Reading an antibody interface on an IPExxxVDY family protein

The surface we are looking at belongs to an IPExxxVDY family protein from Flavobacteriaceae. The antibody covers a helix rich in acidic side chains, a neighbouring loop with both polar and hydrophobic residues, and the end of another helix.

Here is the target: MELIDVMVFIPSFSKDKLICFKEKFLQGYISSDEFYESPKYSLPVLFETENFPEMWNYVLDKQGRSFTFYFENTNKIFCPKAAIQVNIDGSICLVLSVVDLDCAEEYESKLKNSFPDDKCVTSYSYFMPSSREDFYKSL

And here is the starting antibody Fv: VH: DVKLVESGGGLVKPGGSLKLSCAASGFTFSDYVMSWVRQTPEKRLEWVAIIGWIGKTKYYSDSVKGRFTISRDNAKNTLYLQMSSLKSEDTAMYYCTRDLDPDSPSGVFAYWGQGTSVTVSS VL: DIQMTQSPASLSASVGETVTITCRASGNIYNNLAWYQQKQGKSPQLLVYNANNLADGVPSRFSGSGSGTQYSLKINSLQPEDFGSYYCQHSYGVPFTFGGGTKLEIK

Predicted starting complex, target first:
Amino acid sequence: MELIDVMVFIPSFSKDKLICFKEKFLQGYISSDEFYESPKYSLPVLFETENFPEMWNYVLDKQGRSFTFYFENTNKIFCPKAAIQVNIDGSICLVLSVVDLDCAEEYESKLKNSFPDDKCVTSYSYFMPSSREDFYKSL
Amino acid sequence: DVKLVESGGGLVKPGGSLKLSCAASGFTFSDYVMSWVRQTPEKRLEWVAIIGWIGKTKYYSDSVKGRFTISRDNAKNTLYLQMSSLKSEDTAMYYCTRDLDPDSPSGVFAYWGQGTSVTVSS
Amino acid sequence: DIQMTQSPASLSASVGETVTITCRASGNIYNNLAWYQQKQGKSPQLLVYNANNLADGVPSRFSGSGSGTQYSLKINSLQPEDFGSYYCQHSYGVPFTFGGGTKLEIK
């Protein structure tokens, strides 16, 4: 089943927006990973853990700590998957992966209400920009 | 207090039409996905239809698809069910229901109204 | 479509007894299972969601369990107010379907 991504892009790091998204939209979602390391694609690895709350708090602690969190919840039949990406430059991608375009319109409405000053984009591409620069180029 | 009050039920002949309403109070209506569920005279529960927050997502059971239309008016805090081409099998108590979670709907019917009765008989 | 088979259809028990009601899904529903109680002349009320989470205000003598296709509702130490009908319901996708119900009567 191909899902549709509804993404909010937050250009400046915000702990409060990360917490808001997780608490409002991801109740009952479970992280898909069993092991966590940051930075994701670079050596040396600066932090690693098998404990989701430790990595979550590590990323929340300050700007410049990057990670992509993937979430699943089979009980959320309209939105079974989600993601949170925190980029090195501090920009953030908040993603809800939904089952069709009508659901995408419904979730876009909810996300715009919760993040009114940030851009909300619906995409089939499964692409999360790795920086502010990459995001603005993709517009 | 969450409150859901259905109305508009009655006696109708086969092939007829009826529009049910559900007045919602005690919560922010537009934050929740809503459904209609019916209970037959044999006491079986049947899901009828579900509608998303802004009314773009609508799903129907196969038994009512093409005959019933779910809608909502968020300014009036009201859920509707327009029923057409009614059959004797549509005889039931019709309940308005609210989904459990506001931002993460699950198809769990957390709150129920008192119901409104629909009887389809010659 | 996933069908729910609920058993038993009726059950007699005394106050203080422990009873178990079961539900079988025709396919895996991945814990997307709810239980409802309906007392005579009243609307259904949610008891359990996601197979094992108690809804707000539900006494701890109720518990849900199961996975895959097999689920159970257990009522420990029955009270007079527990008599009525019980329904399971899956929420794994549309159409949402209910079990046939279990009528719990005082012995």
């Amino acid at each position: 089943m191909e899902l549709i991504d509804v993404m909010v892009f937050i250009p400046s790091f915000s702990k409060d927006k990360l917490i808001c998204f997780k608490e409002k939209f991801l109740q009952g979602y479970i992280s898909s990973d069993e092991f966590y390391e940051s930075p994701k694609y670079s050596l040396p690895v600066l932090f690693e853990t098998e404990n989701f709350p430790e990595m979550w708090n590590y990323v929340l602690d300050k700007q410049g700590r990057s990670f992509t969190f993937y979430f699943e919840n089979t009980n959320k039949i309209f939105c079974p998957k989600a993601a949170i990406q925190v980029n090195i430059d501090g920009s953030i991608c908040l993603v809800l992966s939904v089952v069709d375009l009508d659901c995408a319109e419904e979730y876009e409405s909810k996300l715009k209400n919760s993040f009114p000053d940030d851009k909300c984009v619906t995409s089939y591409s499964y692409f999360m920009p790795s920086s502010r620069e990459d995001f603005y180029k993709s517009l | 207090d969450v409150k859901l009050v259905e109305s508009g039920g009655g006696l109708v002949k086969p092939g007829g039409s009826l529009k049910l309403s559900c007045a919602a109070s005690g919560f922010t209506f537009s934050d929740y996905v809503m459904s209609w569920v019916r209970q037959t005279p044999e006491k079986r529960l049947e899901w009828v239809a579900i509608i998303g927050w802004i009314g773009k997502t609508k799903y129907y059971s196969d038994s009512v698809k093409g005959r019933f239309t779910i809608s909502r008016d968020n300014a009036k805090n009201t859920l509707y069910l327009q029923m057409s081409s009614l059959k004797s099998e549509d005889t039931a108590m019709y309940y308005c229901t609210r989904d459990l979670d506001p931002d993460s709907p699950s198809g769990v019917f957390a709150y129920w109204g008192q119901g409104t009765s629909v009887t389809v008989s010659s | 479509d996933i069908q729910m088979t609920q058993s038993p259809a009726s059950l007699s028990a005394s106050v203080g007894e422990t009873v178990t009601i079961t539900c079988r899904a025709s396919g895996n529903i991945y814990n997307n299972l709810a239980w409802y109680q309906q007392k005579q002349g009243k609307s259904p009320q949610l008891l359990v969601y996601n197979a094992n989470n108690l809804a707000d205000g539900v006494p701890s003598r109720f518990s849900g369990s199961g996975s895959g296709t097999q689920y159970s509702l257990k009522i420990n130490s029955l009270q007079p107010e527990d008599f009525g009908s019980y329904y399971c319901q899956h929420s794994y996708g549309v159409p949402f379907t209910f079990g046939g119900g279990t009528k719990l009567e005082i012995k």

Antibody residues carry HC for heavy chain or LC for light chain, and unprefixed residues are the target's. Numbering is sequential along each chain. Every structure and outcome here comes from computer modelling, so each is plausible but unmeasured.

At the outset, HC CDR-H2 lies against the helix around E106, HC CDR-H3 reaches F25, K76 and K110, and the light chain meets the loop from T74 to I77. We compare each candidate with the working design, the best one so far.

We begin with HC G55F and LC Y92W. Against the working design, this candidate is probably a much weaker binder. HC G55 hydrogen-bonds to E106 through its backbone, while LC Y92 only grazes T74 and I77. The candidate has no reliable placement on the target. A phenyl ring may crowd the turn around E106, but we cannot separate the two substitutions, and we keep neither.

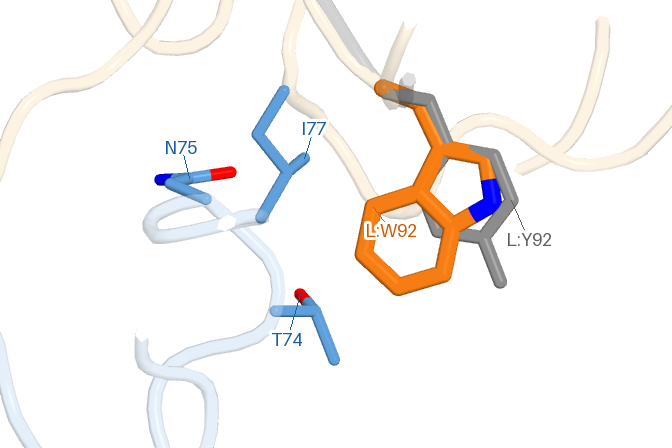
LC Y92W beside T74, N75 and I77, with the candidate laid onto the earlier pose, the old side chain gray, the new one orange and target residues blue. In every panel, a dashed line is a polar contact in that particular model; the text follows the consensus of the predictions, so the two can differ.

Next comes HC I50W. Predicted binding is far weaker. The isoleucine has no steady contact with the target, yet with tryptophan the model cannot settle on a complex. Contacts do not explain this; perhaps the large ring displaces neighbouring loops. The isoleucine stays.

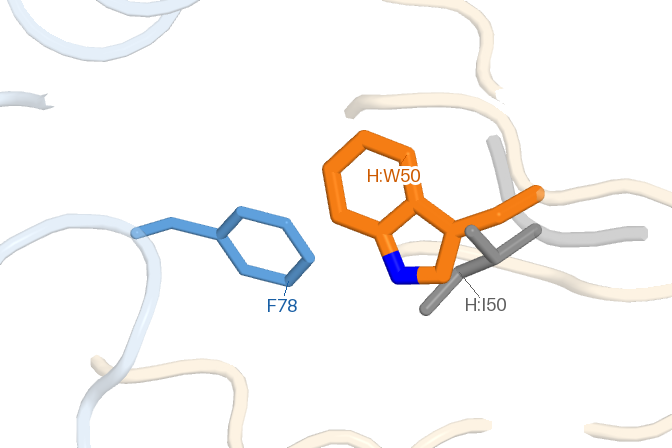
HC I50W near target F78.

Now take HC D31E with HC T57H. The modelled grip loosens sharply. HC D31 forms a salt bridge with K110, and HC T57 hydrogen-bonds to the backbone of D102 and C103 while resting against E106. No dependable pose emerges afterwards. Either a longer acid or a bulky ring could upset that geometry, so we set both aside.

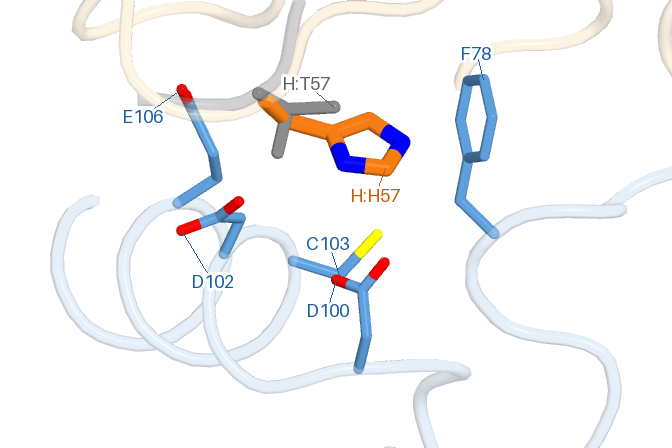
HC T57H among F78, D100, D102, C103 and E106.

With LC N32Y and LC S91A, the antibody is expected to hold on more loosely than the working design. LC N32 hydrogen-bonds to N75 and the backbone of T74; the tyrosine bonds to the backbone of G28 instead. At LC 91, a faint touch moves from I77 to N75. The salt bridge between HC D101 and K76 also disappears. The small amide seems better matched to this polar loop, though the pairing leaves that uncertain. Both are dropped.

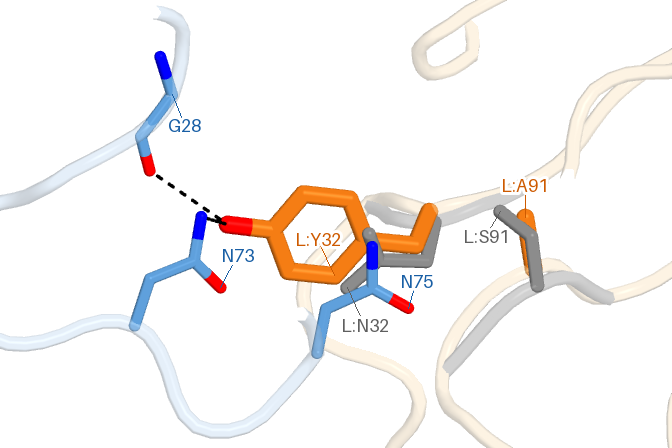
LC N32Y and LC S91A near G28, N73 and N75, with the old binder laid onto the new pose.

The next candidate combines HC G52I and HC G55V. It is probably much weaker than the working design. HC G52 skims E106 and HC G55 bonds to it, and replacing them leaves no trustworthy pose. Glycine allows tight turns that branched side chains resist, which may matter at either position. We retain the glycines.

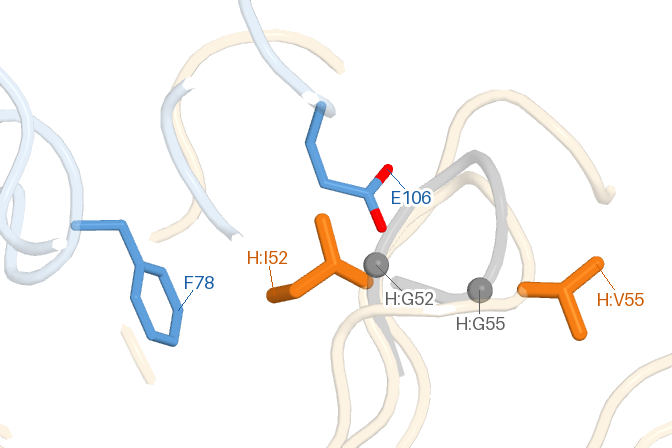
HC G52I and HC G55V near F78 and E106.

Here is HC T57H on its own. Computed binding is far weaker. The threonine's bonds to D102, C103 and E106 give way to a complex the model cannot place with confidence. This substitution could therefore account for the earlier result with HC D31E. A rigid ring presumably fits poorly so near the target's backbone, and threonine stays.

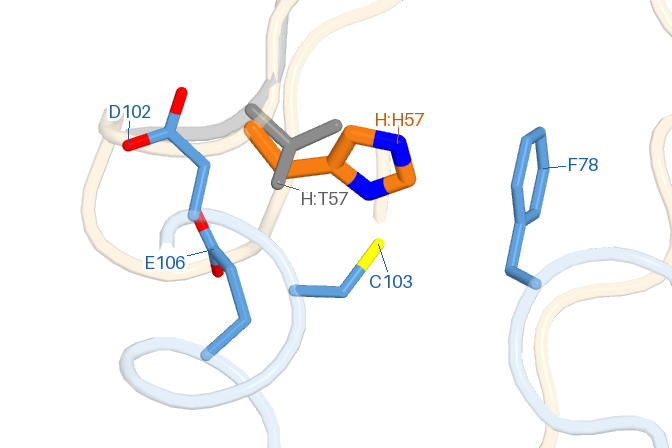
HC T57H beside F78, D102, C103 and E106.

We turn to HC S104V. The predicted grip tightens greatly. Serine hydrogen-bonds to the backbone of F25 and contacts K76; valine gives those up and nestles against F25. Elsewhere, HC T57 gains contact with F78 and C103, and HC P105 with F78, although HC D101 loses its salt bridge to K76. A compact hydrophobic group apparently suits this aromatic neighbourhood better than a hydroxyl. This becomes the working design.

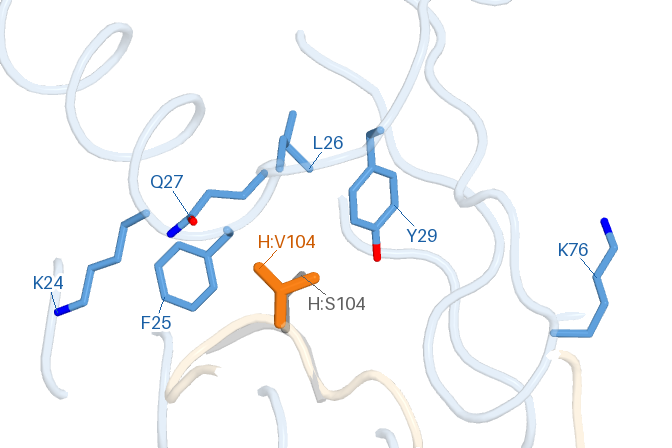
HC S104V with K24, F25, L26, Q27, Y29 and K76.

After HC D101N and HC S106T, the antibody is modelled as holding on more tightly. HC D101 has no steady partner by now, and asparagine just brushes Q27. Threonine, like serine, lightly touches N75 and I77, while HC D103 loses contact with F25. These contacts hardly explain the gain. Removing an unpaired charge or stiffening the loop might help, and we carry both forward.

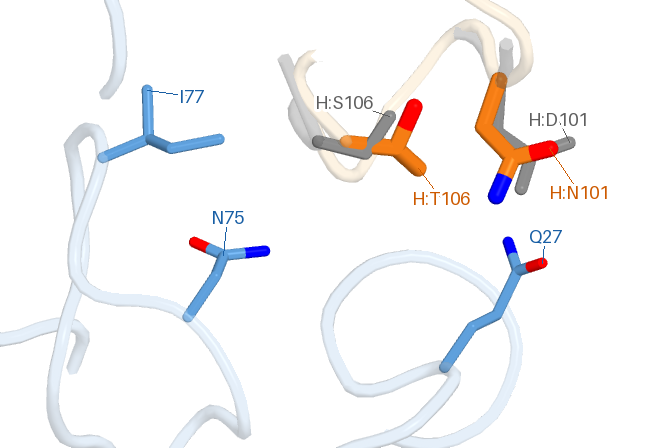
HC S106T and HC D101N near Q27, N75 and I77.

Consider HC I54H with HC N101H. This candidate is likely a much weaker binder than the working design. HC I54 lies against E106 and S109 and bonds to E106 through its backbone, whereas HC N101 is peripheral. With the histidines, the placement becomes unreliable. Losing an aliphatic fit against the helix is a possible cause, not an isolated one. Neither is kept.

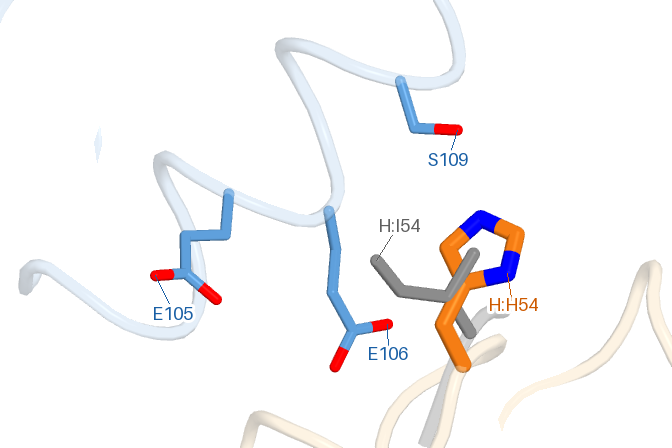
HC I54H beside E105, E106 and S109.

Now we have HC V104Y and LC Y92K. Binding is predicted to fall steeply. Tyrosine at HC 104 hydrogen-bonds to Q27 but abandons valine's contact with F25. LC Y92, which by now lies along T74, N75 and K76, becomes a lysine that keeps only the backbone bond to K76 and brings positive charge close to it. HC V33 also loses F78. Lost packing and repulsion plausibly outweigh some new contacts with the T74 to I77 loop, and the working design stands.

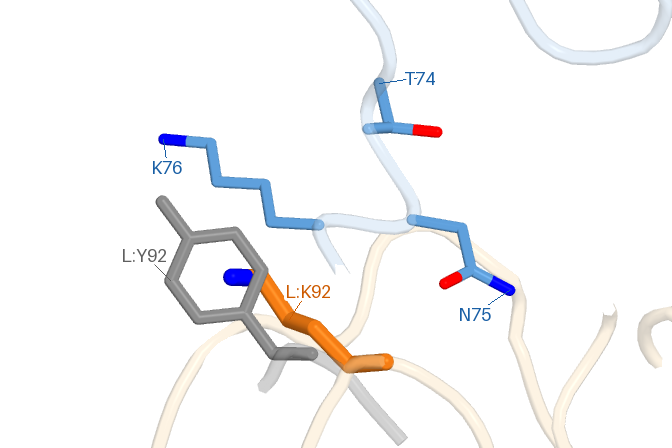
LC Y92K beside T74, N75 and K76.

With HC D31I and HC T57E, the computed grip loosens. Isoleucine keeps the backbone bond to K110 but cannot form the salt bridge. The flexible glutamate preserves much of threonine's contact, yet sits near the acidic D100 and D102, and HC Y59 loses its hydrogen bond to D100. Both substitutions look electrostatically unfavorable, and we discard them.

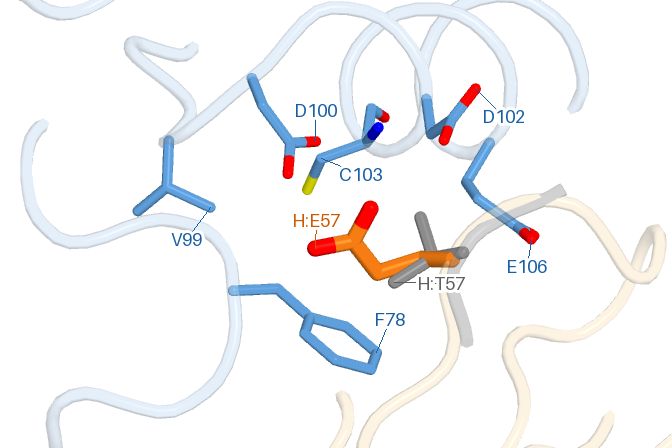
HC T57E among F78, V99, D100, D102, C103 and E106.

Following HC P102D and HC D103Y, the antibody is expected to hold on more tightly than the working design. HC 102 keeps its backbone bond to K110. At HC 103, tyrosine gives up the salt bridge to K110, stays against K24 and adds contact with F25. Aromatic packing may repay the lost charge pair, though the new aspartate could contribute too. Both enter the working design.

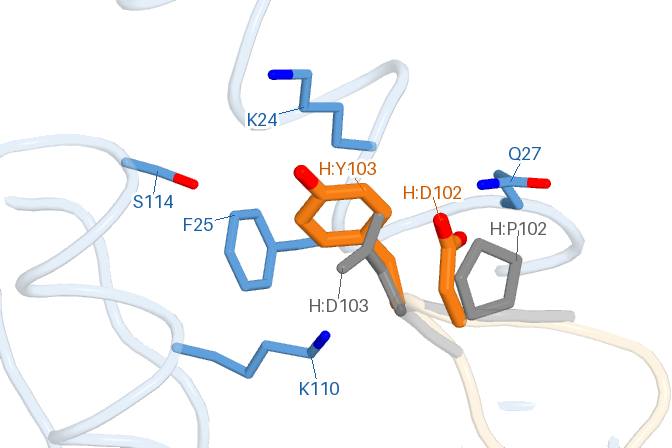
HC D103Y and HC P102D with K24, F25, Q27, K110 and S114.

Then come HC V104P and LC N32S. Compared with the working design, this is probably a far weaker binder. Valine now touches F25, Q27 and Y29, but proline retains only Q27. The shorter serine loses asparagine's bond to T74 and its close fit against N75. Backbone bonds from HC D31 and HC D102 to K110, and from HC P105 to N75, also go. Proline may reshape the loop, but either substitution could be costly, and neither stays.

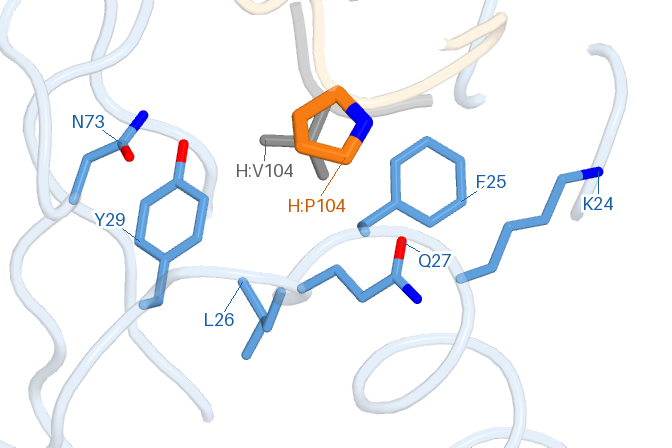
HC V104P with K24, F25, L26, Q27, Y29 and N73.

We come to HC G55P. Modelled binding is much weaker. Glycine's backbone bonds to E106, and with proline no credible pose is found. Proline lacks a backbone NH, but phenylalanine and valine have one and also fare badly here, albeit in pairs. The common explanation may be a turn that needs glycine's small size and flexibility, so we keep it.

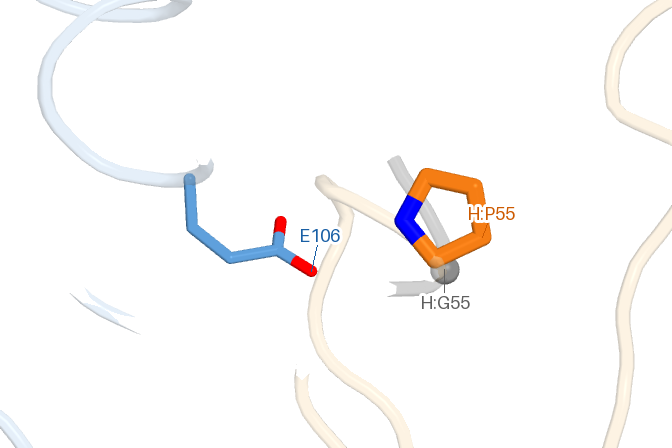
HC G55P near E106, with the candidate laid onto the earlier pose.

The best design overall carries HC D101N, HC P102D, HC D103Y, HC S104V and HC S106T. It is predicted to bind far better than the start, with a confidently modelled interface.

Here is its sequence: VH: DVKLVESGGGLVKPGGSLKLSCAASGFTFSDYVMSWVRQTPEKRLEWVAIIGWIGKTKYYSDSVKGRFTISRDNAKNTLYLQMSSLKSEDTAMYYCTRDLNDYVPTGVFAYWGQGTSVTVSS VL: DIQMTQSPASLSASVGETVTITCRASGNIYNNLAWYQQKQGKSPQLLVYNANNLADGVPSRFSGSGSGTQYSLKINSLQPEDFGSYYCQHSYGVPFTFGGGTKLEIK

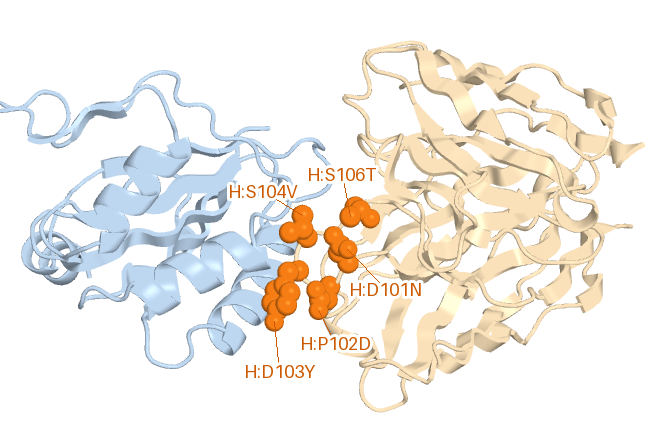
The whole final complex, with the target pale blue, the binder pale orange and side chains that differ from the start as orange spheres.

So what does this target want? Around E106, the predictions favor an undisturbed HC 53 to 57 loop offering backbone hydrogen bonds, with tryptophan and isoleucine against the helix, glycine at HC 55 and threonine at HC 57. They retain lysine at HC 56 for E105, tyrosine at HC 59 for F78 and D100, and aspartate at HC 31 for K110. Around F25, they favor compact, hydrophobic valine at HC 104 and, less certainly, an aromatic ring at HC 103. Along T74 to I77, they keep asparagine at LC 32 and aromatics at LC 92 and LC 96. They discourage bulk at HC 50, replacing the CDR-H2 glycines, histidine at HC 57, tyrosine or proline at HC 104, and placing like charges beside D100, D102 or K76.